# Designing a minibinder for adenylate kinase

A site that mixes oily side chains with charged ones poses a chemical problem: a binder must cover nonpolar surface without leaving polar groups short of partners. Here the target is adenylate kinase isoenzyme F38B2.4 from Microgastrinae. Every structure and outcome below is computed, and none is measured.

Target sequence: MTMKTIWVIGGPGCGKGTQCSKIIDKFGLLHLSSGDLLREEVASGSPRGASLQELMSKGLFVPTDVVLSLIKERMDKARGDGNIKGFLIDGYPRELEQGIQFEKDVCPVDLILFFDVKNETMKTRLLGRAAVSGRADDNEETIVKRIEIFNEKNSKIVEHYKDKVVKITAEGAVESIFDEASKALEPLFS

Starting binder: QYSFKQEELDNGKRAYSAMIFIYKSMGASEKEAKKRLKNFLIETAKKLEEEIKKNPSNKKKLKRFEKKAKLLLEVYKREEEAASQ

Here is the predicted structure of the unmutated complex.
């Protein structure tokens, strides 16, 4: 049995959440979002969840190798489930060292979907969201800096994994972007 | 460069203990958990120091995070000193 492992990367505002939902439905994948995993562990009421809540409520770091271990635990639990064809890893890695650690501790990545948008598109979408949310710290300067940090870290992932990265132009209609992502994934599941 | 009040150190000890517990709950020995936590905190502090130099407009927020990482490193050092006595 060959369960496939896919990482999803993309800048803030690229719309990958919508695409992830469509992809997991079409290909029968288990969606492992780093944020969801943390929230689920906290909500479970486990002693580990209480410790995570302690850190997060104080604005402290959750170590990245803890996040990786949560991902690995869910992957290991799902192995052998005939209904799951593979894993869609979302929100990890966010930098190259994390990707290298994933492959060392968990398994090789099979494909990386990069939902690529222009900086102007990311800025426009993030500014539009900030106007609706009313958050004071979501101003243009903060948003531009978030985009710069993403680009710096993301370029290192893409360069290192160039033979496994499929860039998806994420500028157009949702269905058009999904069709492109589906075409990239179909060879893995045929 | 940072000094820490006793209240901050007490809160830091609770956070330190929570981090150690999380690592151990995932199968790490206490020695391995402490090593992983120390390495994570050192790396985090270094990355924050570099980011502060690159992003002066976000300096106040980044320095809060840097202070927290260095607080936990200070707690780590004190815990190791206590264990050696």
């Amino acid at each position: 049995m060959t369960m496939k492992t896919i990482w999803v990367i993309g800048g803030p505002g690229c719309g990958k959440g919508t695409q992830c939902s469509k992809i997991i439905d079409k290909f029968g994948l288990l969606h492992l979002s780093s944020g969801d995993l943390l929230r689920e562990e906290v909500a479970s009421g486990s002693p580990r969840g209480a410790s995570l809540q302690e850190l997060m409520s104080k604005g402290l770091f959750v170590p990245t190798d803890v996040v990786l271990s949560l991902i690995k635990e869910r992957m290991d639990k799902a192995r052998g489930d005939g209904n799951i064809k593979g894993f869609l890893i979302d929100g990890y890695p966010r930098e190259l060292e994390q990707g290298i650690q994933f492959e060392k501790d968990v398994c090789p990545v099979d494909l990386i979907l990069f939902f690529d948008v222009k900086n102007e598109t990311m800025k426009t979408r993030l500014l539009g969201r900030a106007a609706v949310s009313g958050r004071a710290d979501d101003n243009e300067e903060t948003i531009v800096k978030r985009i710069e940090i993403f680009n710096e870290k993301n370029s290192k992932i893409v360069e290192h994994y160039k033979d496994k990265v499929v860039k998806i132009t994420a500028e157009g209609a949702v269905e058009s972007i999904f069709d492109e992502a589906s075409k990239a994934l179909e060879p893995l599941f045929s | 460069q940072y000094s820490f009040k006793q209240e901050e150190l007490d809160n830091g000890k609770r956070a330190y203990s929570a981090m150690i517990f999380i690592y151990k709950s995932m199968g790490a020995s206490e020695k391995e958990a402490k090593k992983r936590l120390k390495n994570f905190l050192i790396e985090t502090a270094k990355k924050l120091e570099e980011e502060i130099k690159k992003n002066p407009s976000n300096k106040k927020k980044l320095k809060r995070f840097e202070k927290k990482a260095k607080l936990l490193l200070e707690v780590y050092k004190r815990e190791e000193e206590a264990a050696s006595q």

Each design alters the parent, the best binder so far. Replacements are always in the binder.

## Met19→His and Lys54→Val

Problem: Met19 in helix 1 rests against target Leu55, and Lys54 in helix 2 grazes target Lys145 and Glu152. How do histidine and valine fare?

Solution: This design is a far poorer predicted binder. It has no reliable placement on the target, so contacts cannot explain why.

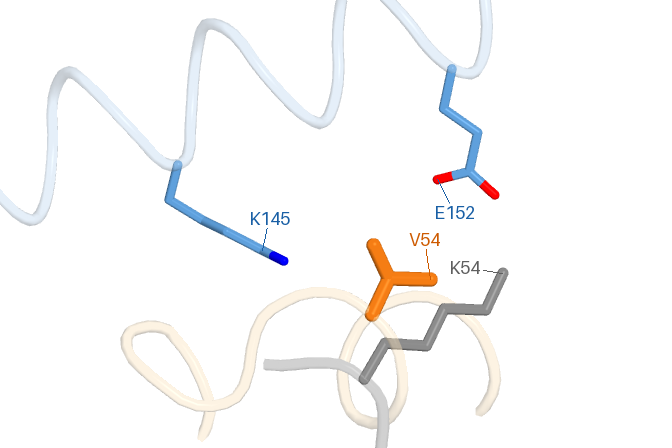
Lys54→Val, overlaid on the parent's pose near target Lys145 and Glu152, with the old side chain gray, the new orange and target residues blue. In every panel, a dashed line is a polar contact in that particular model; only those that persist from model to model count as bonds in the text.

## Met19→Trp and Ser57→Lys

Problem: Met19 touches target Leu55, while loop residue Ser57 has no stable partner. What do larger side chains do?

Solution: They are expected to reduce affinity. Trp19 reaches target Leu55, Val62 and Pro63, and Lys57 brushes target Glu141. The added contacts leave the decline unexplained.

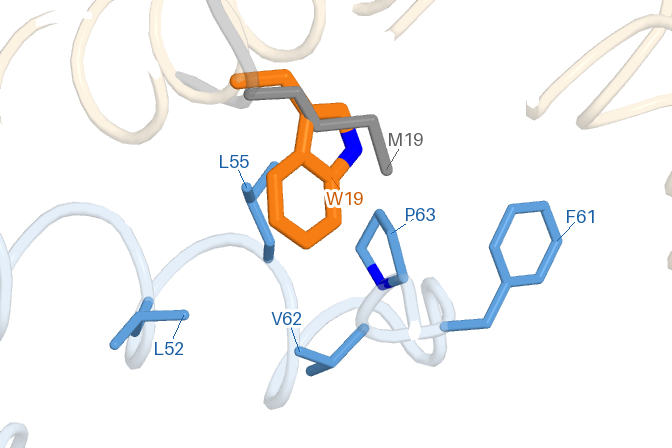
Met19→Trp beside target Leu55, Val62 and Pro63.

## Asn58→Leu and Phe65→Asp

Problem: Loop residue Asn58 lacks a regular partner, and Phe65 in helix 3 meets target Phe61. What if they trade polarity?

Solution: The modelled interface improves, making this the parent. Leu58 lies against target Thr142 and Lys145, plausibly covering their nonpolar parts. Binder Asp65 still touches target Phe61, now joined by binder Met19 and Lys68.

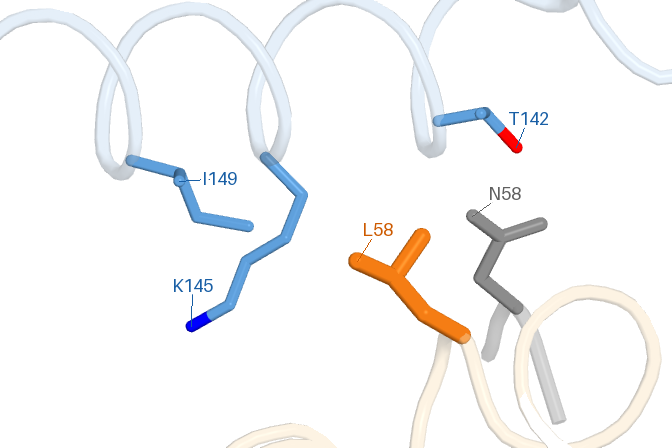
Asn58→Leu near target Thr142, Lys145 and Ile149.

## Met19→Tyr and Phe40→Ile

Problem: Met19 contacts target Leu55 and Phe61, and Phe40 in helix 2 covers target Phe61 and Pro63. What follows from these replacements?

Solution: The design is expected to be a much weaker binder. Its position is uncertain, and neither replacement can be singled out.

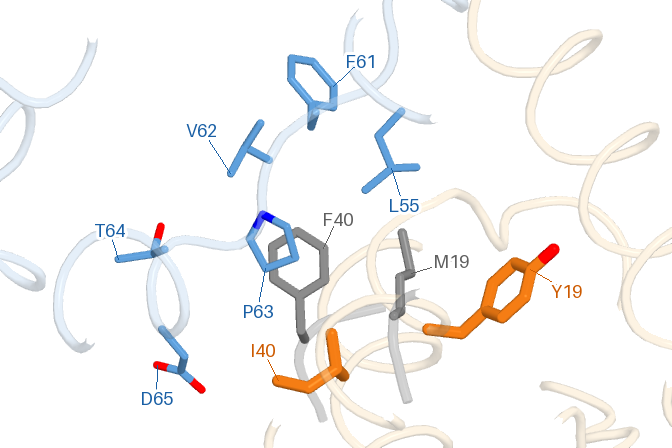
Met19→Tyr and Phe40→Ile with target Leu55, Phe61 and Pro63.

## Met19→Tyr, Met26→Phe and Lys67→Arg

Problem: Met19 meets target Leu55 and Phe61; Met26 in helix 1 meets target Arg48, Val66, Ser69 and Leu70; Lys67 has no lasting contact. How does this trio fare?

Solution: It is a far poorer predicted binder. No dependable complex emerges, leaving the cause open.

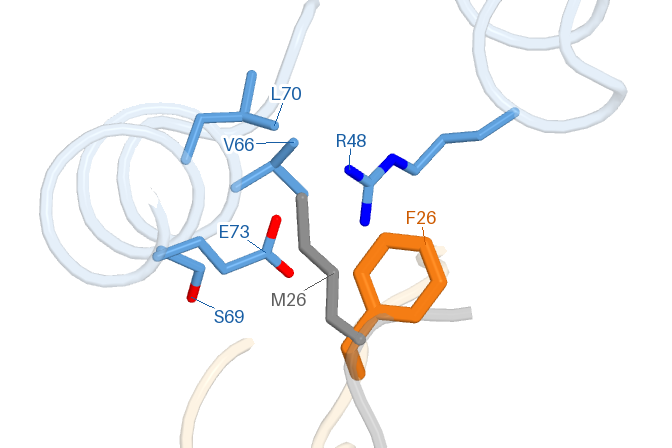
Met26→Phe, overlaid on the parent's pose near target Arg48, Ser69 and Leu70.

## Met26→Ala and Leu48→Ile

Problem: Met26 lies among target Arg48, Val66, Ser69 and Leu70, while Leu48 in helix 2 skims target Phe61. What happens?

Solution: The modelled interface deteriorates sharply. Ile48 contacts target Phe61, but Ala26 only grazes target Ser69, and binder Tyr23 loses its hydrogen bond to target Asp65. Alanine probably leaves the patch underfilled.

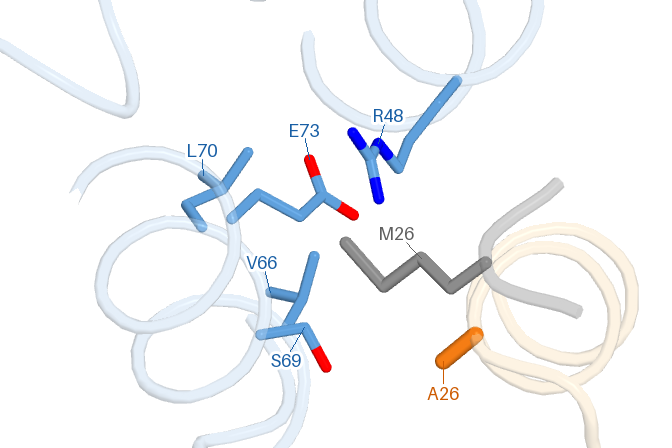
Met26→Ala facing target Arg48, Ser69 and Leu70.

## Ala15→Phe and Ile22→Val

Problem: In helix 1, Ala15 brushes target Leu55 and Leu60, and Ile22 contacts target Arg48, Ser51, Leu52 and Val66. What if one grows and the other shrinks?

Solution: A weaker binder is expected. Phe15 engages both leucines, but Val22 misses target Ser51 and binder Met19 leaves target Phe61. Helix 1 may sit less snugly.

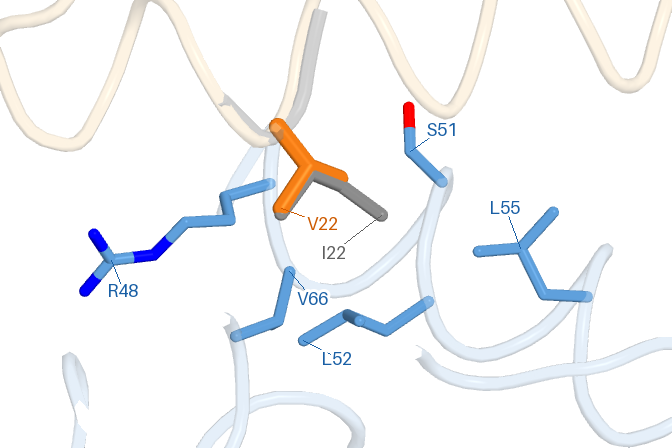
Ile22→Val among target Arg48, Ser51, Leu52 and Val66.

## Asn11→Met and Arg36→Lys

Problem: Asn11 in helix 1 and Arg36 in helix 2 lightly touch target Lys58 and Asp65, respectively. Do these replacements matter?

Solution: Predicted affinity is essentially unchanged, and the parent stays. Met11 leans on target Lys58, while Lys36 remains marginal. Both positions seem peripheral.

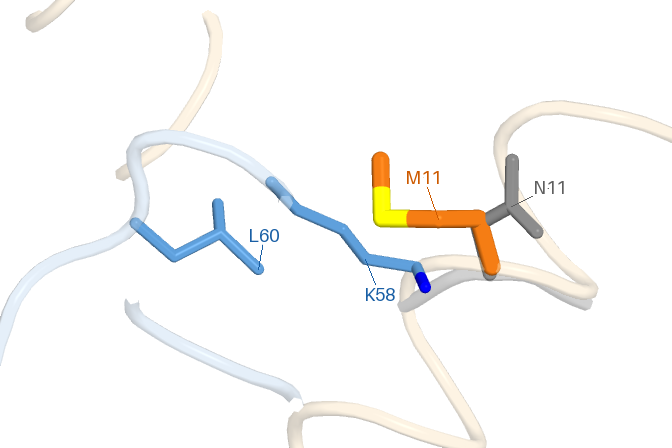
Asn11→Met near target Lys58 and Leu60.

## Asn11→Met, Met26→Phe and Ser57→Val

Problem: Asn11 grazes target Lys58; Met26 contacts target Arg48, Val66, Ser69 and Leu70; Ser57 now meets target Glu141. What does this combination do?

Solution: It is expected to enhance affinity and becomes the parent. Met11 touches target Lys58 and Leu60, Phe26 trades target Val66 for Glu73, and Val57 adds target Thr142 and Lys145. Binder Ser25 gains hydrogen bonds with target Arg48. Broader nonpolar coverage may help, though Phe26's earlier showing suggests that context matters.

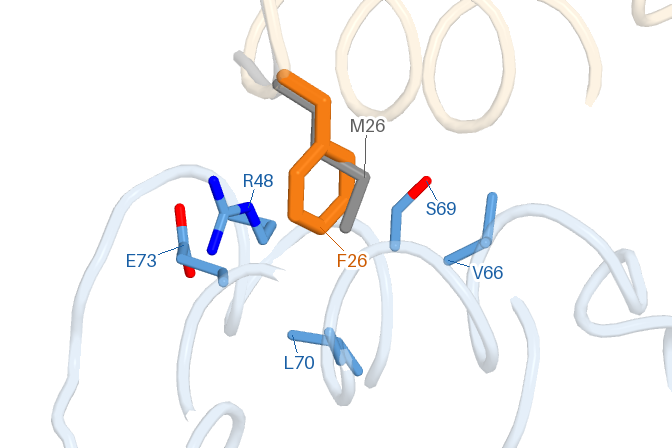
Met26→Phe among target Arg48, Ser69, Leu70 and Glu73.

## Phe21→Arg and Ser25→Arg

Problem: In helix 1, Phe21 covers target Pro47 and Arg48, and Ser25 hydrogen-bonds to that arginine. How do two positive charges fare?

Solution: The modelled interface deteriorates. Arg21 forms a salt bridge with target Glu54, but binder Arg14 loses its own. Arg25 hydrogen-bonds to target Ser51 instead of Arg48. The arginines apparently exchange interactions more than they add them.

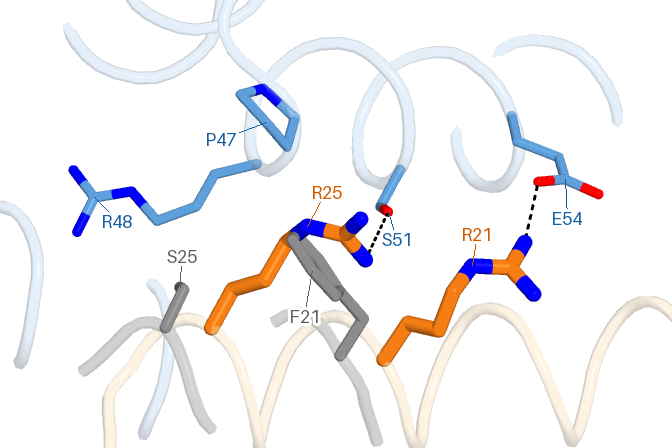
Phe21→Arg and Ser25→Arg near target Arg48, Ser51 and Glu54.

## Arg14→His and Leu58→Val

Problem: Arg14 in helix 1 pairs with target Glu54, close to positive Lys58. Binder Leu58 contacts target Thr142 and Lys145. What do shorter side chains do?

Solution: The result is a poorer predicted binder. His14 forms no salt bridge, and Val58 keeps only target Thr142. Both may lack reach.

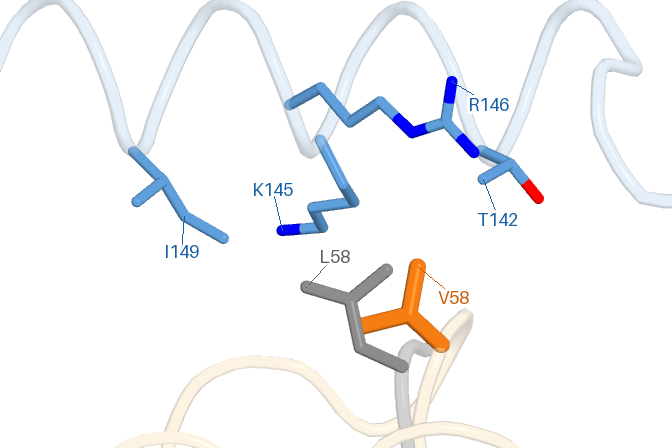
Leu58→Val near target Thr142 and Lys145.

## Phe40→Ile and Glu51→Trp

Problem: Phe40 covers target Phe61 and Pro63, while Glu51 in helix 2 skims target Lys153. What is the effect?

Solution: The pair is expected to reduce affinity. Trp51 rests on target Lys153, and binder Leu41 reaches target Phe61, but binder Ile40, Met19, Lys68 and Ala69 all miss that ring. Both Ile40 designs decline, suggesting that an aromatic fits better here.

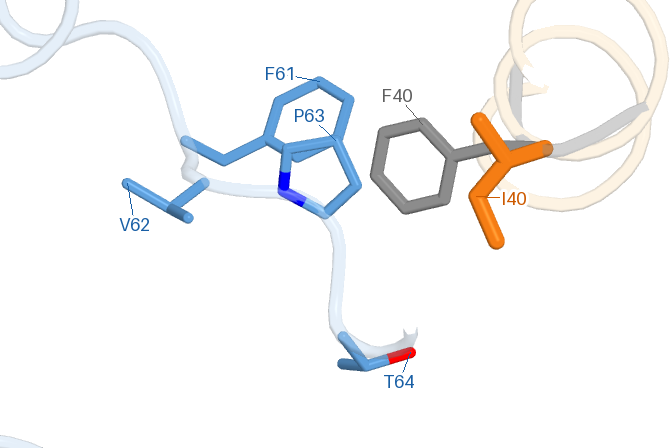
Phe40→Ile beside target Phe61 and Pro63.

## Phe26→Lys and Phe40→Trp

Problem: Phe26 contacts target Arg48, Ser69, Leu70 and Glu73, and Phe40 contacts target Phe61 and Pro63. How do lysine and tryptophan compare?

Solution: A much weaker binder is expected. Trp40 keeps both partners, but Lys26 leaves its patch for a salt bridge with target Asp65, and binder Ser25 loses its hydrogen bonds to target Arg48. The charge pair probably cannot repay these losses.

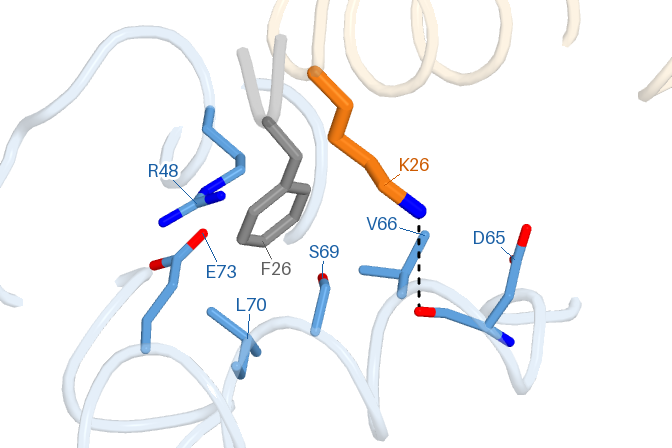
Phe26→Lys with target Arg48, Asp65 and Leu70.

## Tyr23→Asp and Asn55→Gln

Problem: Tyr23 in helix 1 lies against target Pro63 and Val66 and hydrogen-bonds to target Asp65. Loop residue Asn55 touches target Lys145. What happens?

Solution: The modelled interface deteriorates greatly. Gln55 adds target Ile149, but Asp23 holds no consistent contact. Losing the ring and placing an acid near target Asp65 are likely costs.

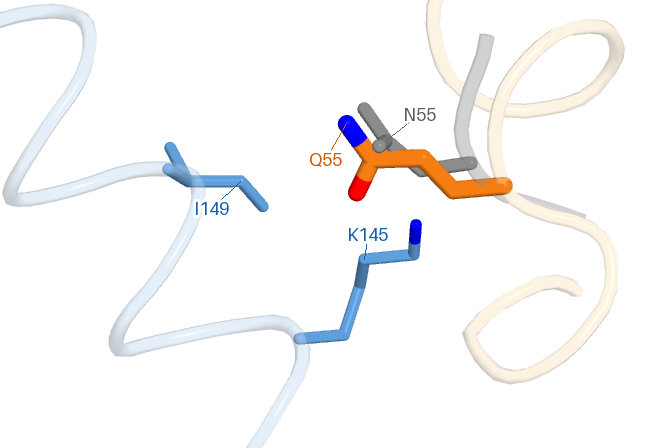
Asn55→Gln near target Lys145 and Ile149.

## Phe26→Asp and Arg64→Asp

Problem: Phe26 meets target Arg48, Ser69, Leu70 and Glu73. Arg64 in helix 3 pairs with target Asp137, near Arg135. How do two acids fare?

Solution: This is a far poorer predicted binder. Asp26 hydrogen-bonds to target Ser69 but sits near negative Glu73, and Asp64 loses the salt bridge. Repulsion and lost packing may both contribute.

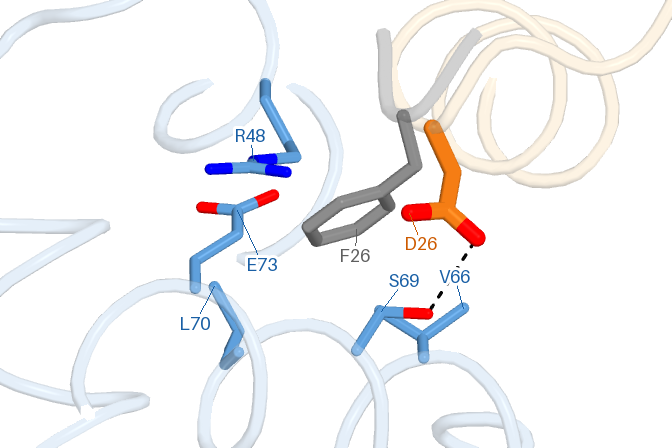
Phe26→Asp near target Ser69 and Glu73.

## Met19→Tyr and Phe21→Met

Problem: Met19 contacts target Leu55 and Phe61, and Phe21 contacts target Pro47 and Arg48. What does this pair do?

Solution: The design is expected to be a stronger binder and is kept. Tyr19 touches target Leu55 and Pro63 and hydrogen-bonds to the target's Phe61 backbone, while Met21 moves to target Ser51. That bond may help, but both earlier Tyr19 designs fare badly, so any benefit seems to depend on the other replacements.

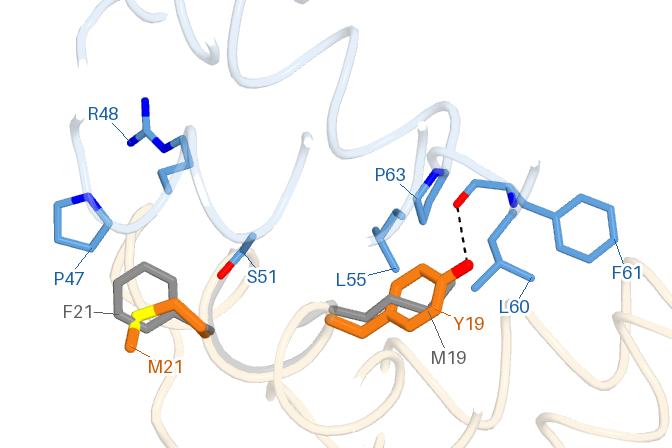
Met19→Tyr and Phe21→Met with target Ser51, Leu55, Phe61 and Pro63.

## What this target wants

The last design is the best overall and a far better predicted binder than the start. It carries Asn11→Met, Met19→Tyr, Phe21→Met, Met26→Phe, Ser57→Val, Asn58→Leu and Phe65→Asp.

Final binder: QYSFKQEELDMGKRAYSAYIMIYKSFGASEKEAKKRLKNFLIETAKKLEEEIKKNPVLKKKLKRDEKKAKLLLEVYKREEEAASQ

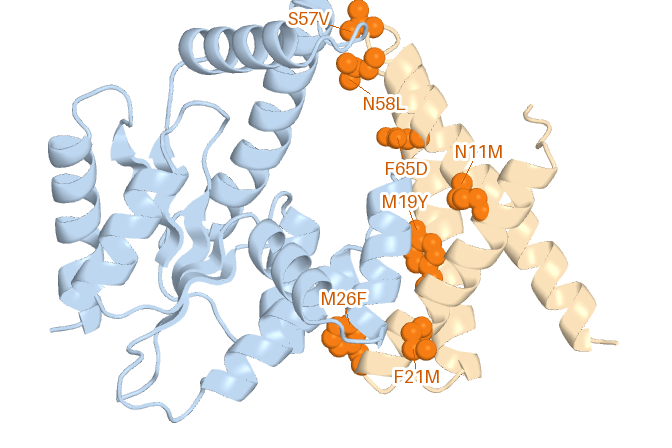
The final complex, with the target pale blue, the binder pale orange and side chains differing from the start as orange spheres.

Because replacements always come in groups, individual preferences are inferences. In binder helix 1, the predictions favor isoleucine at 22, tyrosine at 23 and a large nonpolar residue at 26, together covering target Leu52, Pro63, Val66 and Leu70. Tyrosine suits binder position 19 only in some settings. Binder Phe40 helps enclose target Phe61, and the nonpolar binder residues Val57 and Leu58 cover target Thr142 and Lys145.

Around this packing, the favored designs keep binder Arg14 with target Glu54, binder Ser25 with target Arg48, and binder Arg64 with target Asp137. The predictions argue against a small or charged residue at binder position 26, an acid at 23, isoleucine at 40, and new salt bridges that displace existing interactions.